# Substitutions in a nanobody against an AMMECR1 domain-containing protein

The binder covers a surface of the target, an AMMECR1 domain-containing protein, made of strands and their flanking loops and helices, where nonpolar side chains lie among charged ones. Every structure and binding effect described here is computed, not measured.

Target sequence: MREFHLTLTDEEKRFCKELARYAIACGLGRAGEKPVCESDTLRAELGAFVTLKKGGQLRGCMGNVTGDGPLAGTIERMARVSAFEDPRFPPVSAGEAGELDVEISVMGPLTPCPDPELIEIGRHGLYIRKSIHAGLLLPKVAVEQGWDRETFLDQTCVKAGLPKGSWRKPKTEIWWFEAVIF

Starting nanobody, the initial running best: QVQLQESGGGLVQAGGSLRLSCTASGRTSRFNNMGWFRQAPGKDREFVAAIHGVENSTDNAGSVKGRFTISRDNAKNTVYLQMNSLKPEDTAVYYCAAAILFADGLVMRLDYWGQGTQVTVSS

The predicted pose of the binder on its target:
Amino acid sequence: MREFHLTLTDEEKRFCKELARYAIACGLGRAGEKPVCESDTLRAELGAFVTLKKGGQLRGCMGNVTGDGPLAGTIERMARVSAFEDPRFPPVSAGEAGELDVEISVMGPLTPCPDPELIEIGRHGLYIRKSIHAGLLLPKVAVEQGWDRETFLDQTCVKAGLPKGSWRKPKTEIWWFEAVIF
Amino acid sequence: QVQLQESGGGLVQAGGSLRLSCTASGRTSRFNNMGWFRQAPGKDREFVAAIHGVENSTDNAGSVKGRFTISRDNAKNTVYLQMNSLKPEDTAVYYCAAAILFADGLVMRLDYWGQGTQVTVSS
Repeated sequence: MREFHLTLTDEEKRFCKELARYAIACGLGRAGEKPVCESDTLRAELGAFVTLKKGGQLRGCMGNVTGDGPLAGTIERMARVSAFEDPRFPPVSAGEAGELDVEISVMGPLTPCPDPELIEIGRHGLYIRKSIHAGLLLPKVAVEQGWDRETFLDQTCVKAGLPKGSWRKPKTEIWWFEAVIF
Repeated sequence: QVQLQESGGGLVQAGGSLRLSCTASGRTSRFNNMGWFRQAPGKDREFVAAIHGVENSTDNAGSVKGRFTISRDNAKNTVYLQMNSLKPEDTAVYYCAAAILFADGLVMRLDYWGQGTQVTVSS
């Protein structure tokens, strides 16, 4: 497997988080100046998820699995979607915007996983699909839950709406990826 | 709330063609996968075709391979099913379906279904 290599400087990471907060502020009608950052890395066409937490609990998490224009633009759009268009939660209000913790997950390429035995907990995320049913879990989820490899595969099947063990069947597709999370 | 609206069903003679459309509207329109299912009277709902957000690949049931083509217009939030060389056994209610892909650890699935559109293929 080819390793995903994306190196973001501390300045680039801070910019991405500032941009996410700017996007949320725009949606509330309260934006100041848009932050700027000159970076070739942030022009890469990579997918990203923006995770919002409030008091340690999930408040929104939306993203694109694959690239849709430059990474910085994707982060900006997904911050807004996570705050206002995640159907699991009400839109973020002005009163709670300052309480949000922002985490950004930059997606490496999704490729077919050649052998489930090669999956490494904490390194790989999983994408499992069959028909319209698909489930995706970021690498951090297996670590946070204390899952081993087979449990991670089973839980990704459950996320997709498939029975546990479905990842063993030939018609079920297993894809894997790496992510840079900050 | 998200809504899926099908159109394009109707009565057609065997060997004919129809094009089904399904337009998504509502608070979120960022569906990763969209597709079509069908249900004939007295039978279980069955998969027809899907188009995936990852690499824009498509998948068709074997019974419709080579005859039906799924496609998507993201600007219009619309998925299409072009049905050619229709047979009486294609008679069914056709349902549009869509799924949102969530990446976090919360186990919650949101699948959306249209109300269906009747396709009738006469001999």

Numbering is sequential along each chain, with no antibody scheme. Binder residues are given by position or marked as the binder's; all other numbered residues are the target's.

Mutant 1. After substituting A to L at CDR3 position 103, predicted affinity is about the same. Leucine keeps alanine's contacts with F49 and L138 and adds L136, but backbone hydrogen bonds to L138 and K159 disappear, perhaps offsetting the extra packing. The running best stands.

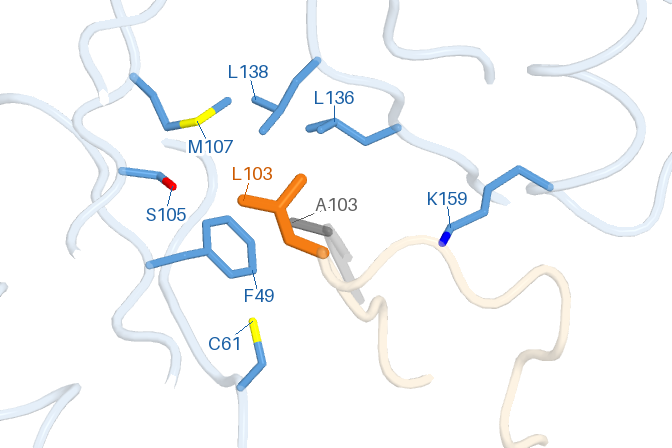
A to L at position 103 near target F49, L136 and L138, with the old side chain gray, the new one orange and target residues blue. In every panel, a dashed line is a polar contact in that particular model; the text follows the consensus of the predictions, so the two can differ.

Mutant 2. With V to S at CDR3 position 107, the predicted interaction is preserved. Valine only grazes V158 and serine only grazes K159, so there seems little to gain or lose. Valine stays.

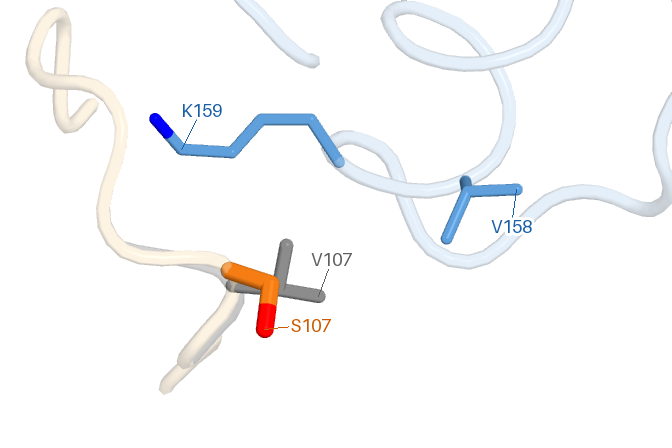
V to S at position 107, with target V158 and K159.

Mutant 3. With H to E at CDR2 position 52 and D to F at CDR3 position 104, predicted recognition is far poorer than in the running best. No reliable pose emerges. Histidine lay against R129, while aspartate touched L58 and C61 and formed a salt bridge with R88. Phenylalanine cannot replace that charge pairing, a plausible cause, though the substitutions are not separated. Both are dropped.

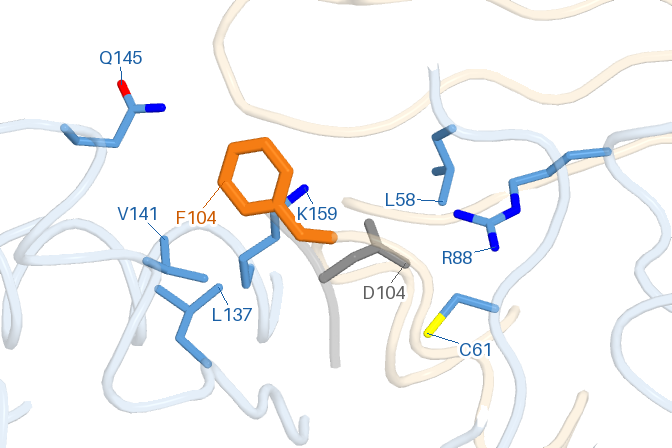
D to F at position 104, with target L58, C61 and R88.

Mutant 4. The mutant with L to A at position 101 and L to M at position 110, both in CDR3, shows far poorer predicted binding. Its placement is again uncertain. The first leucine filled a patch including V65, Y127, A134 and L136, and the second rested on P87. Alanine may be too small for that patch, but methionine could also be responsible. Neither is kept.

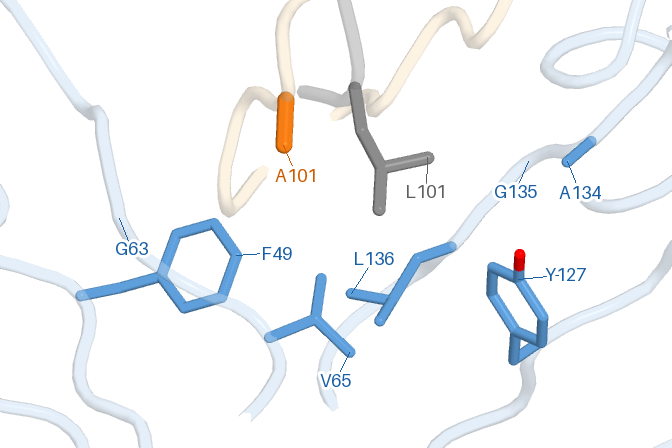
L to A at position 101, with target V65, Y127, A134 and L136.

Mutant 5. The CDR3 mutant with F to L at position 102, A to L at 103 and R to L at 109 is predicted to perform far worse than the running best. Position 102 keeps R88 but loses M62, P87 and its backbone bond to K159. Position 103 trades L138 for L136, and position 109 gives up its hydrogen bonds, merely brushing H133. Leucine at 103 was neutral alone, which suggests the other substitutions or the combination. The set is discarded.

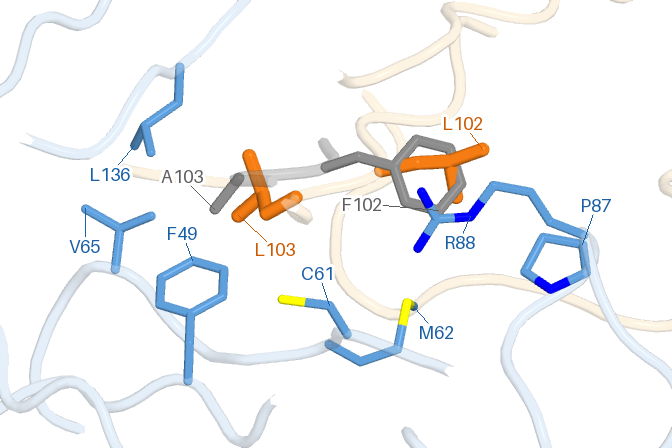
A to L at position 103 and F to L at 102, with target F49, M62, P87, R88 and L136.

Mutant 6. When S to A at position 29 and N to E at position 32 are modeled in CDR1, the complex is stabilized. Alanine rests against helical V81, where serine had no steady partner. Position 32 exchanges a hydrogen bond to Y127 for packing and a backbone-directed bond at V65. The binder's T28 also gains hydrogen bonds to E85. CDR1 appears better seated, though credit cannot be divided. This becomes the running best.

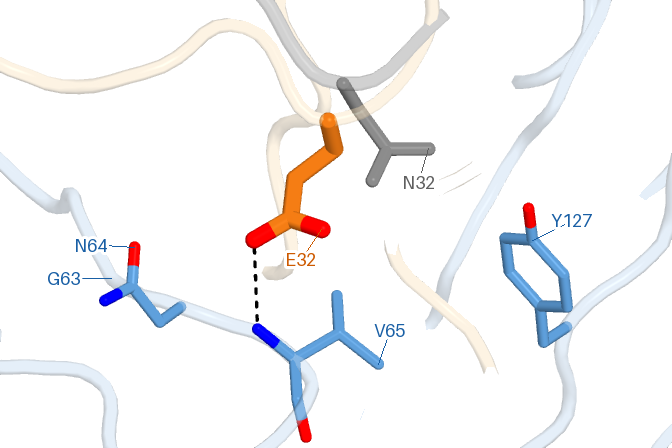
N to E at position 32, with target N64, V65 and Y127.

Mutant 7. After substituting R to H at CDR1 position 30, predicted affinity is lower. Arginine hydrogen-bonded to T66 and reached D68, whereas the shorter histidine only skims N64. The binder's T28 also loses its hold on E85, so the cost may come from histidine unsettling the surrounding loop. Arginine stays.

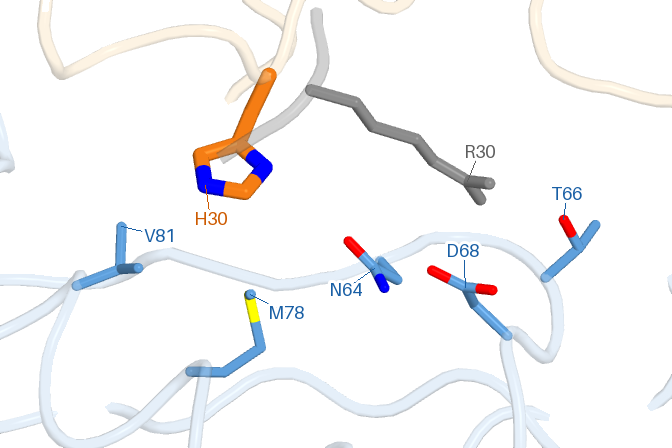
R to H at position 30, with target N64, T66 and D68.

Mutant 8. With V to I at CDR2 position 54, the predicted interaction is preserved. Both side chains meet the target's L110, Y127 and W175, and isoleucine adds V65, while binder position 109 loses A160. This nonpolar patch seems to accept an extra methylene without rewarding it. Valine stays.

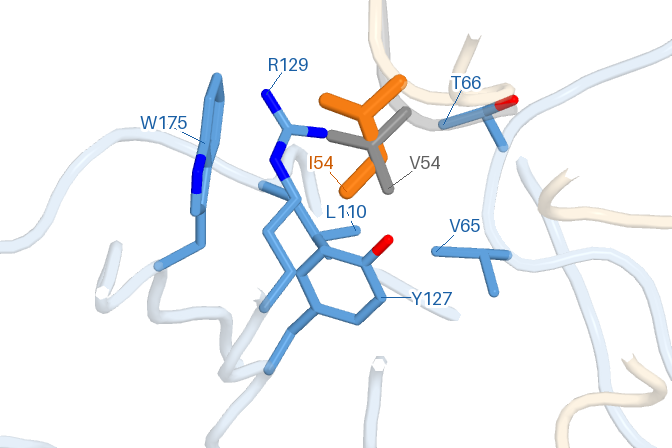
V to I at position 54, with target V65, L110, Y127 and W175.

Mutant 9. With A to S at position 29, V to Y at 54 and L to Y at 110, predicted recognition is far poorer than in the running best. Position 29 moves from V81 to R77, position 54 exchanges Y127 for T66, and position 110 leaves P87 for I132. The tyrosines may be too bulky for the sites they inherit, but none of the substitutions is isolated. All are dropped.

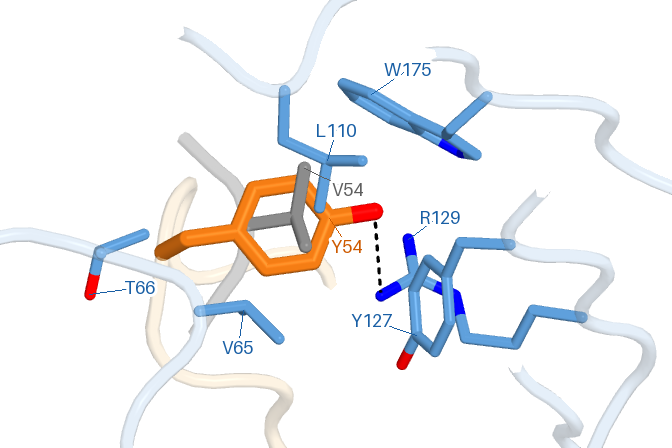
V to Y at position 54, with target T66, L110, Y127 and W175.

Mutant 10. The mutant with R to L at CDR3 position 109 shows better predicted binding. Arginine hydrogen-bonded to H133 and the A160 backbone and lay against K159. Leucine simply nestles against H133 and G161, while the binder's A99 gains I132 and its V107 gains V158. Removing a positive charge beside K159 may help, as may the closer nonpolar fit. This becomes the running best, and suggests that mutant 5 suffered from its other changes.

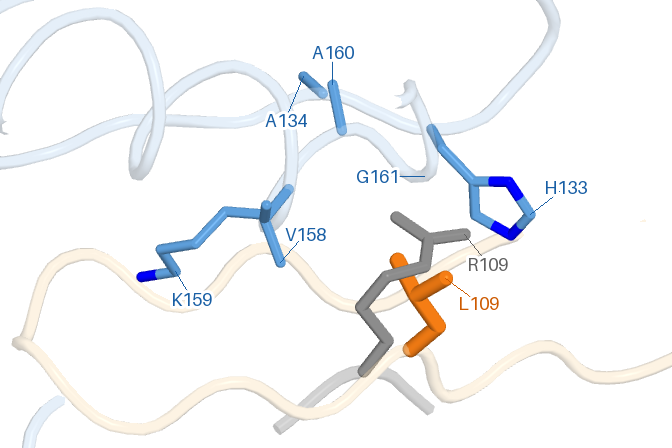
R to L at position 109, with target H133, K159, A160 and G161.

Mutant 11. The mutant with R to G at position 30, E to G at 55 and M to P at 108 is predicted to perform on par with the running best. A salt bridge to D68 and packing with W175 and R88, respectively, fade away. New hydrogen bonds from binder positions 33 and 52 may compensate. Arginine at 30 thus seems dispensable in this combination, despite the histidine result. The running best stands.

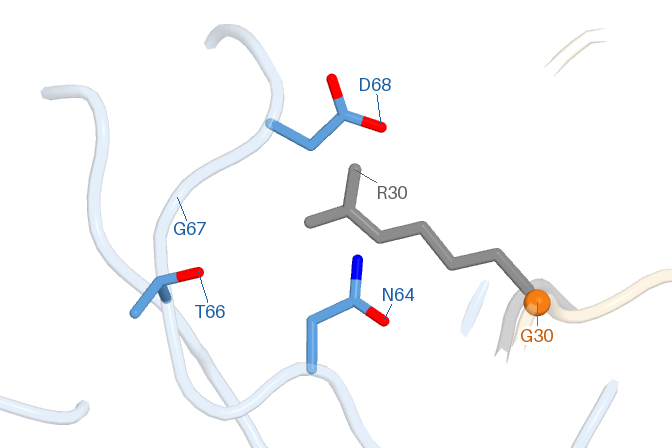
R to G at position 30, with target T66 and D68.

Mutant 12. When S to L at CDR2 position 57 and L to F at CDR3 position 106 are modeled, the complex is greatly destabilized. Position 57 replaces its hydrogen bond to R129 with packing against R129 and W175, and position 106 leaves L58 for K159. The binder's N33 and A99 lose I132. Either larger side chain might disturb the fit, and neither is kept.

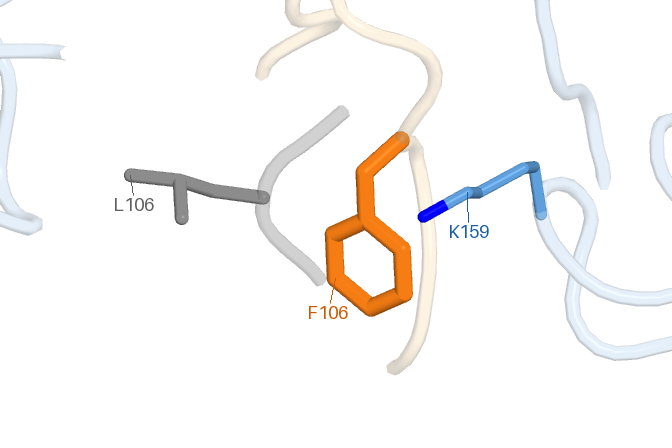
L to F at position 106, with the old binder laid onto the new pose and target K159 drawn.

Mutant 13. After substituting M to E at CDR3 position 108, predicted affinity is lower. Glutamate lies against R88 as methionine did, but forms no salt bridge, and binder position 103 loses L138. Placing an unpaired charge here may be costly. The contacts do not settle this, since the neutral mutant 11 also lost the backbone bond to L138. Methionine stays.

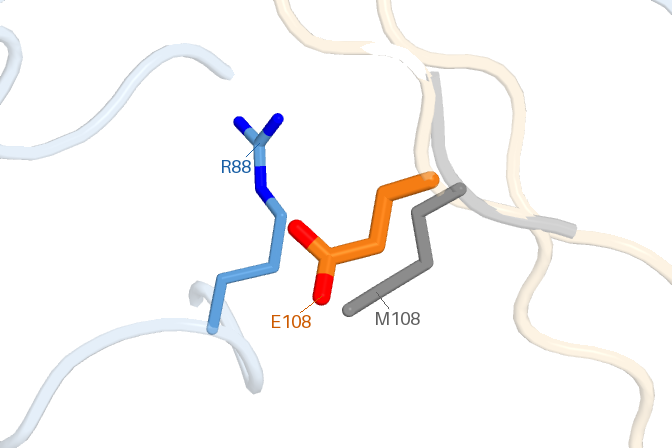
M to E at position 108, with target R88.

Mutant 14. With F to L at position 102 and D to E at position 111, both in CDR3, the predicted interaction is greatly weakened. Leucine still meets M62, P87 and R88 but lacks the backbone bond to K159. Glutamate keeps the hydrogen bond to H133 and adds I132. Both mutants with leucine at 102 fare badly, suggesting that the aromatic ring matters, though it is never changed alone. The pair is dropped.

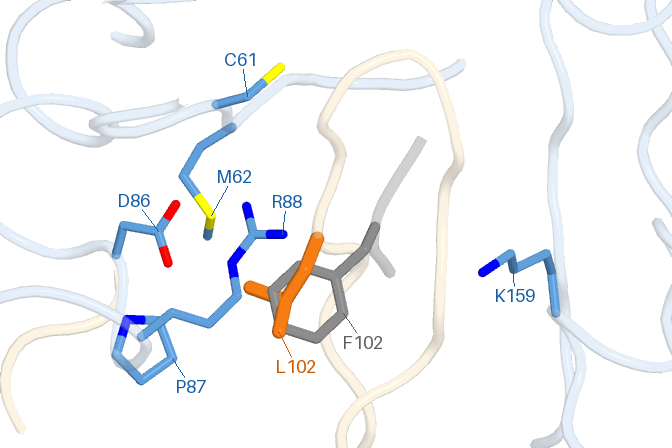
F to L at position 102, with target M62, P87, R88 and K159.

Mutant 15. With N to R at position 33, G to D at 53 and G to E at 105, predicted recognition about equals that of the running best. Arginine bonds to the backbone of I132 and A134, where asparagine leaned on I132. Both glycines had only faint contacts; aspartate now bonds to T66, while glutamate touches Q145 and approaches the like-charged E144. Repulsion may cancel the new bonds. The running best stands.

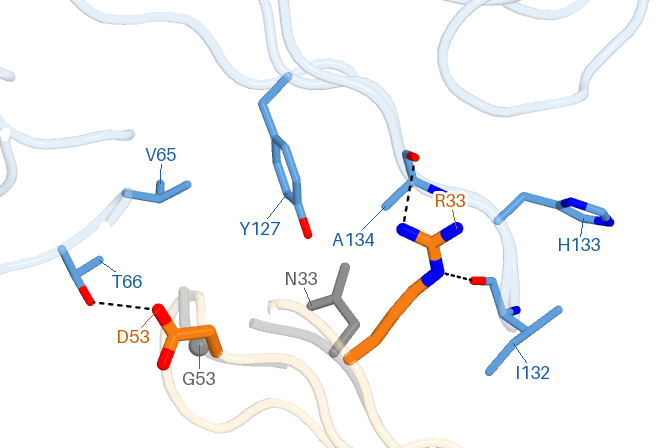
N to R at position 33 and G to D at 53, with target T66, I132 and A134.

Mutant 16. The mutant with H to Y at position 52, G to A at 53 and L to V at 101 shows better predicted binding. Tyrosine keeps histidine's contact with R129 and extends to S131, hydrogen-bonding to its backbone. Alanine, like glycine, hardly reaches T66. Valine keeps A134 and L136 but releases F49 and V65, while binder position 103 gains L136. Tyrosine's reach is a plausible contributor, though not isolated. All three enter the running best.

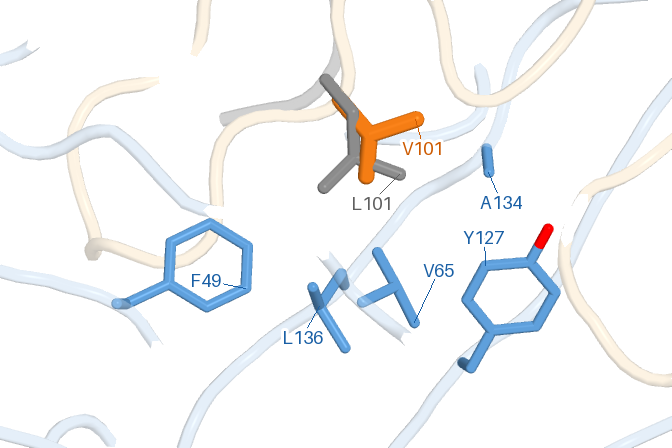
L to V at position 101, with target F49, V65, A134 and L136.

Mutant 17. The mutant with A to F at position 50, Y to N at 52 and L to F at 110 is predicted to perform far worse than the running best. The pose shifts. Position 50 now presses against S131 and I132, which alanine only grazed, and asparagine gives up S131 for hydrogen bonds to Y127 and R129. Position 110 leaves P87 for I132, as in mutant 9. Crowding around I132 may displace the binder. None is kept.

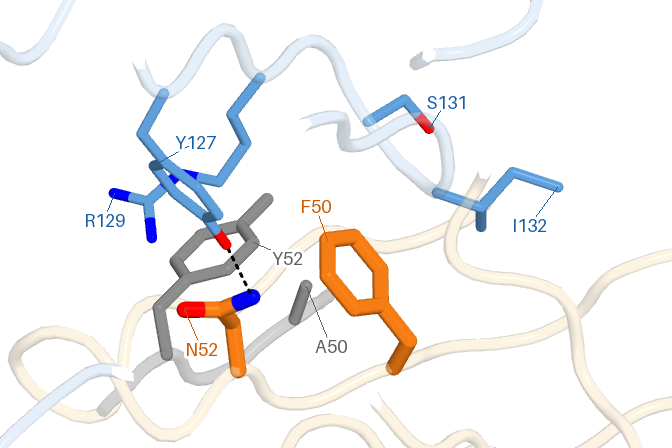
Y to N at position 52 and A to F at 50, with target Y127, R129, S131 and I132.

The overall best is mutant 16, predicted to bind far better than the start, with a confidently modeled interface. It carries the substitutions of mutants 6, 10 and 16.

Final sequence: QVQLQESGGGLVQAGGSLRLSCTASGRTARFENMGWFRQAPGKDREFVAAIYAVENSTDNAGSVKGRFTISRDNAKNTVYLQMNSLKPEDTAVYYCAAAIVFADGLVMLLDYWGQGTQVTVSS

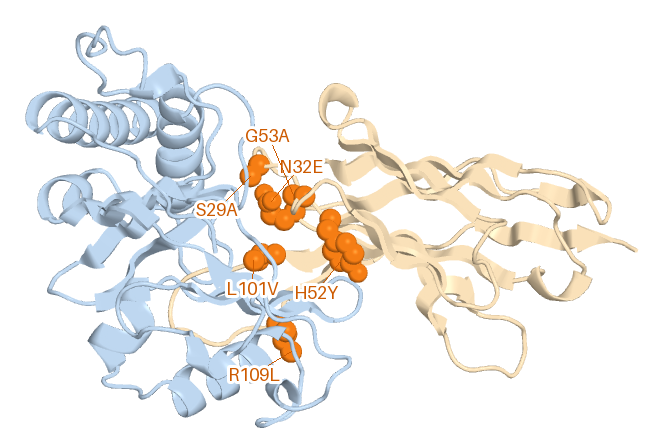
The whole final complex, with the target pale blue, the binder pale orange and side chains that differ from the start as orange spheres.

The predictions favor a CDR3 with a medium branched side chain at position 101 against A134 and L136, phenylalanine at 102 against M62 and P87, and aspartate at 104 paired with R88. Alanine suffices at 103, and leucine suits 110 beside P87. The only isolated gain is leucine at 109, against H133 and G161. In combination, the predictions also favor alanine at 29 by V81, glutamate at 32 by V65, and tyrosine at 52 across R129 and S131. Valine or isoleucine serves at 54.

They disfavor histidine at 30 and glutamate at 108. On the weaker evidence of combined substitutions, they also argue against alanine at 101, leucine at 102, losing the acid at 104, leucine at 57, and aromatic bulk at 50, 54, 106 or 110.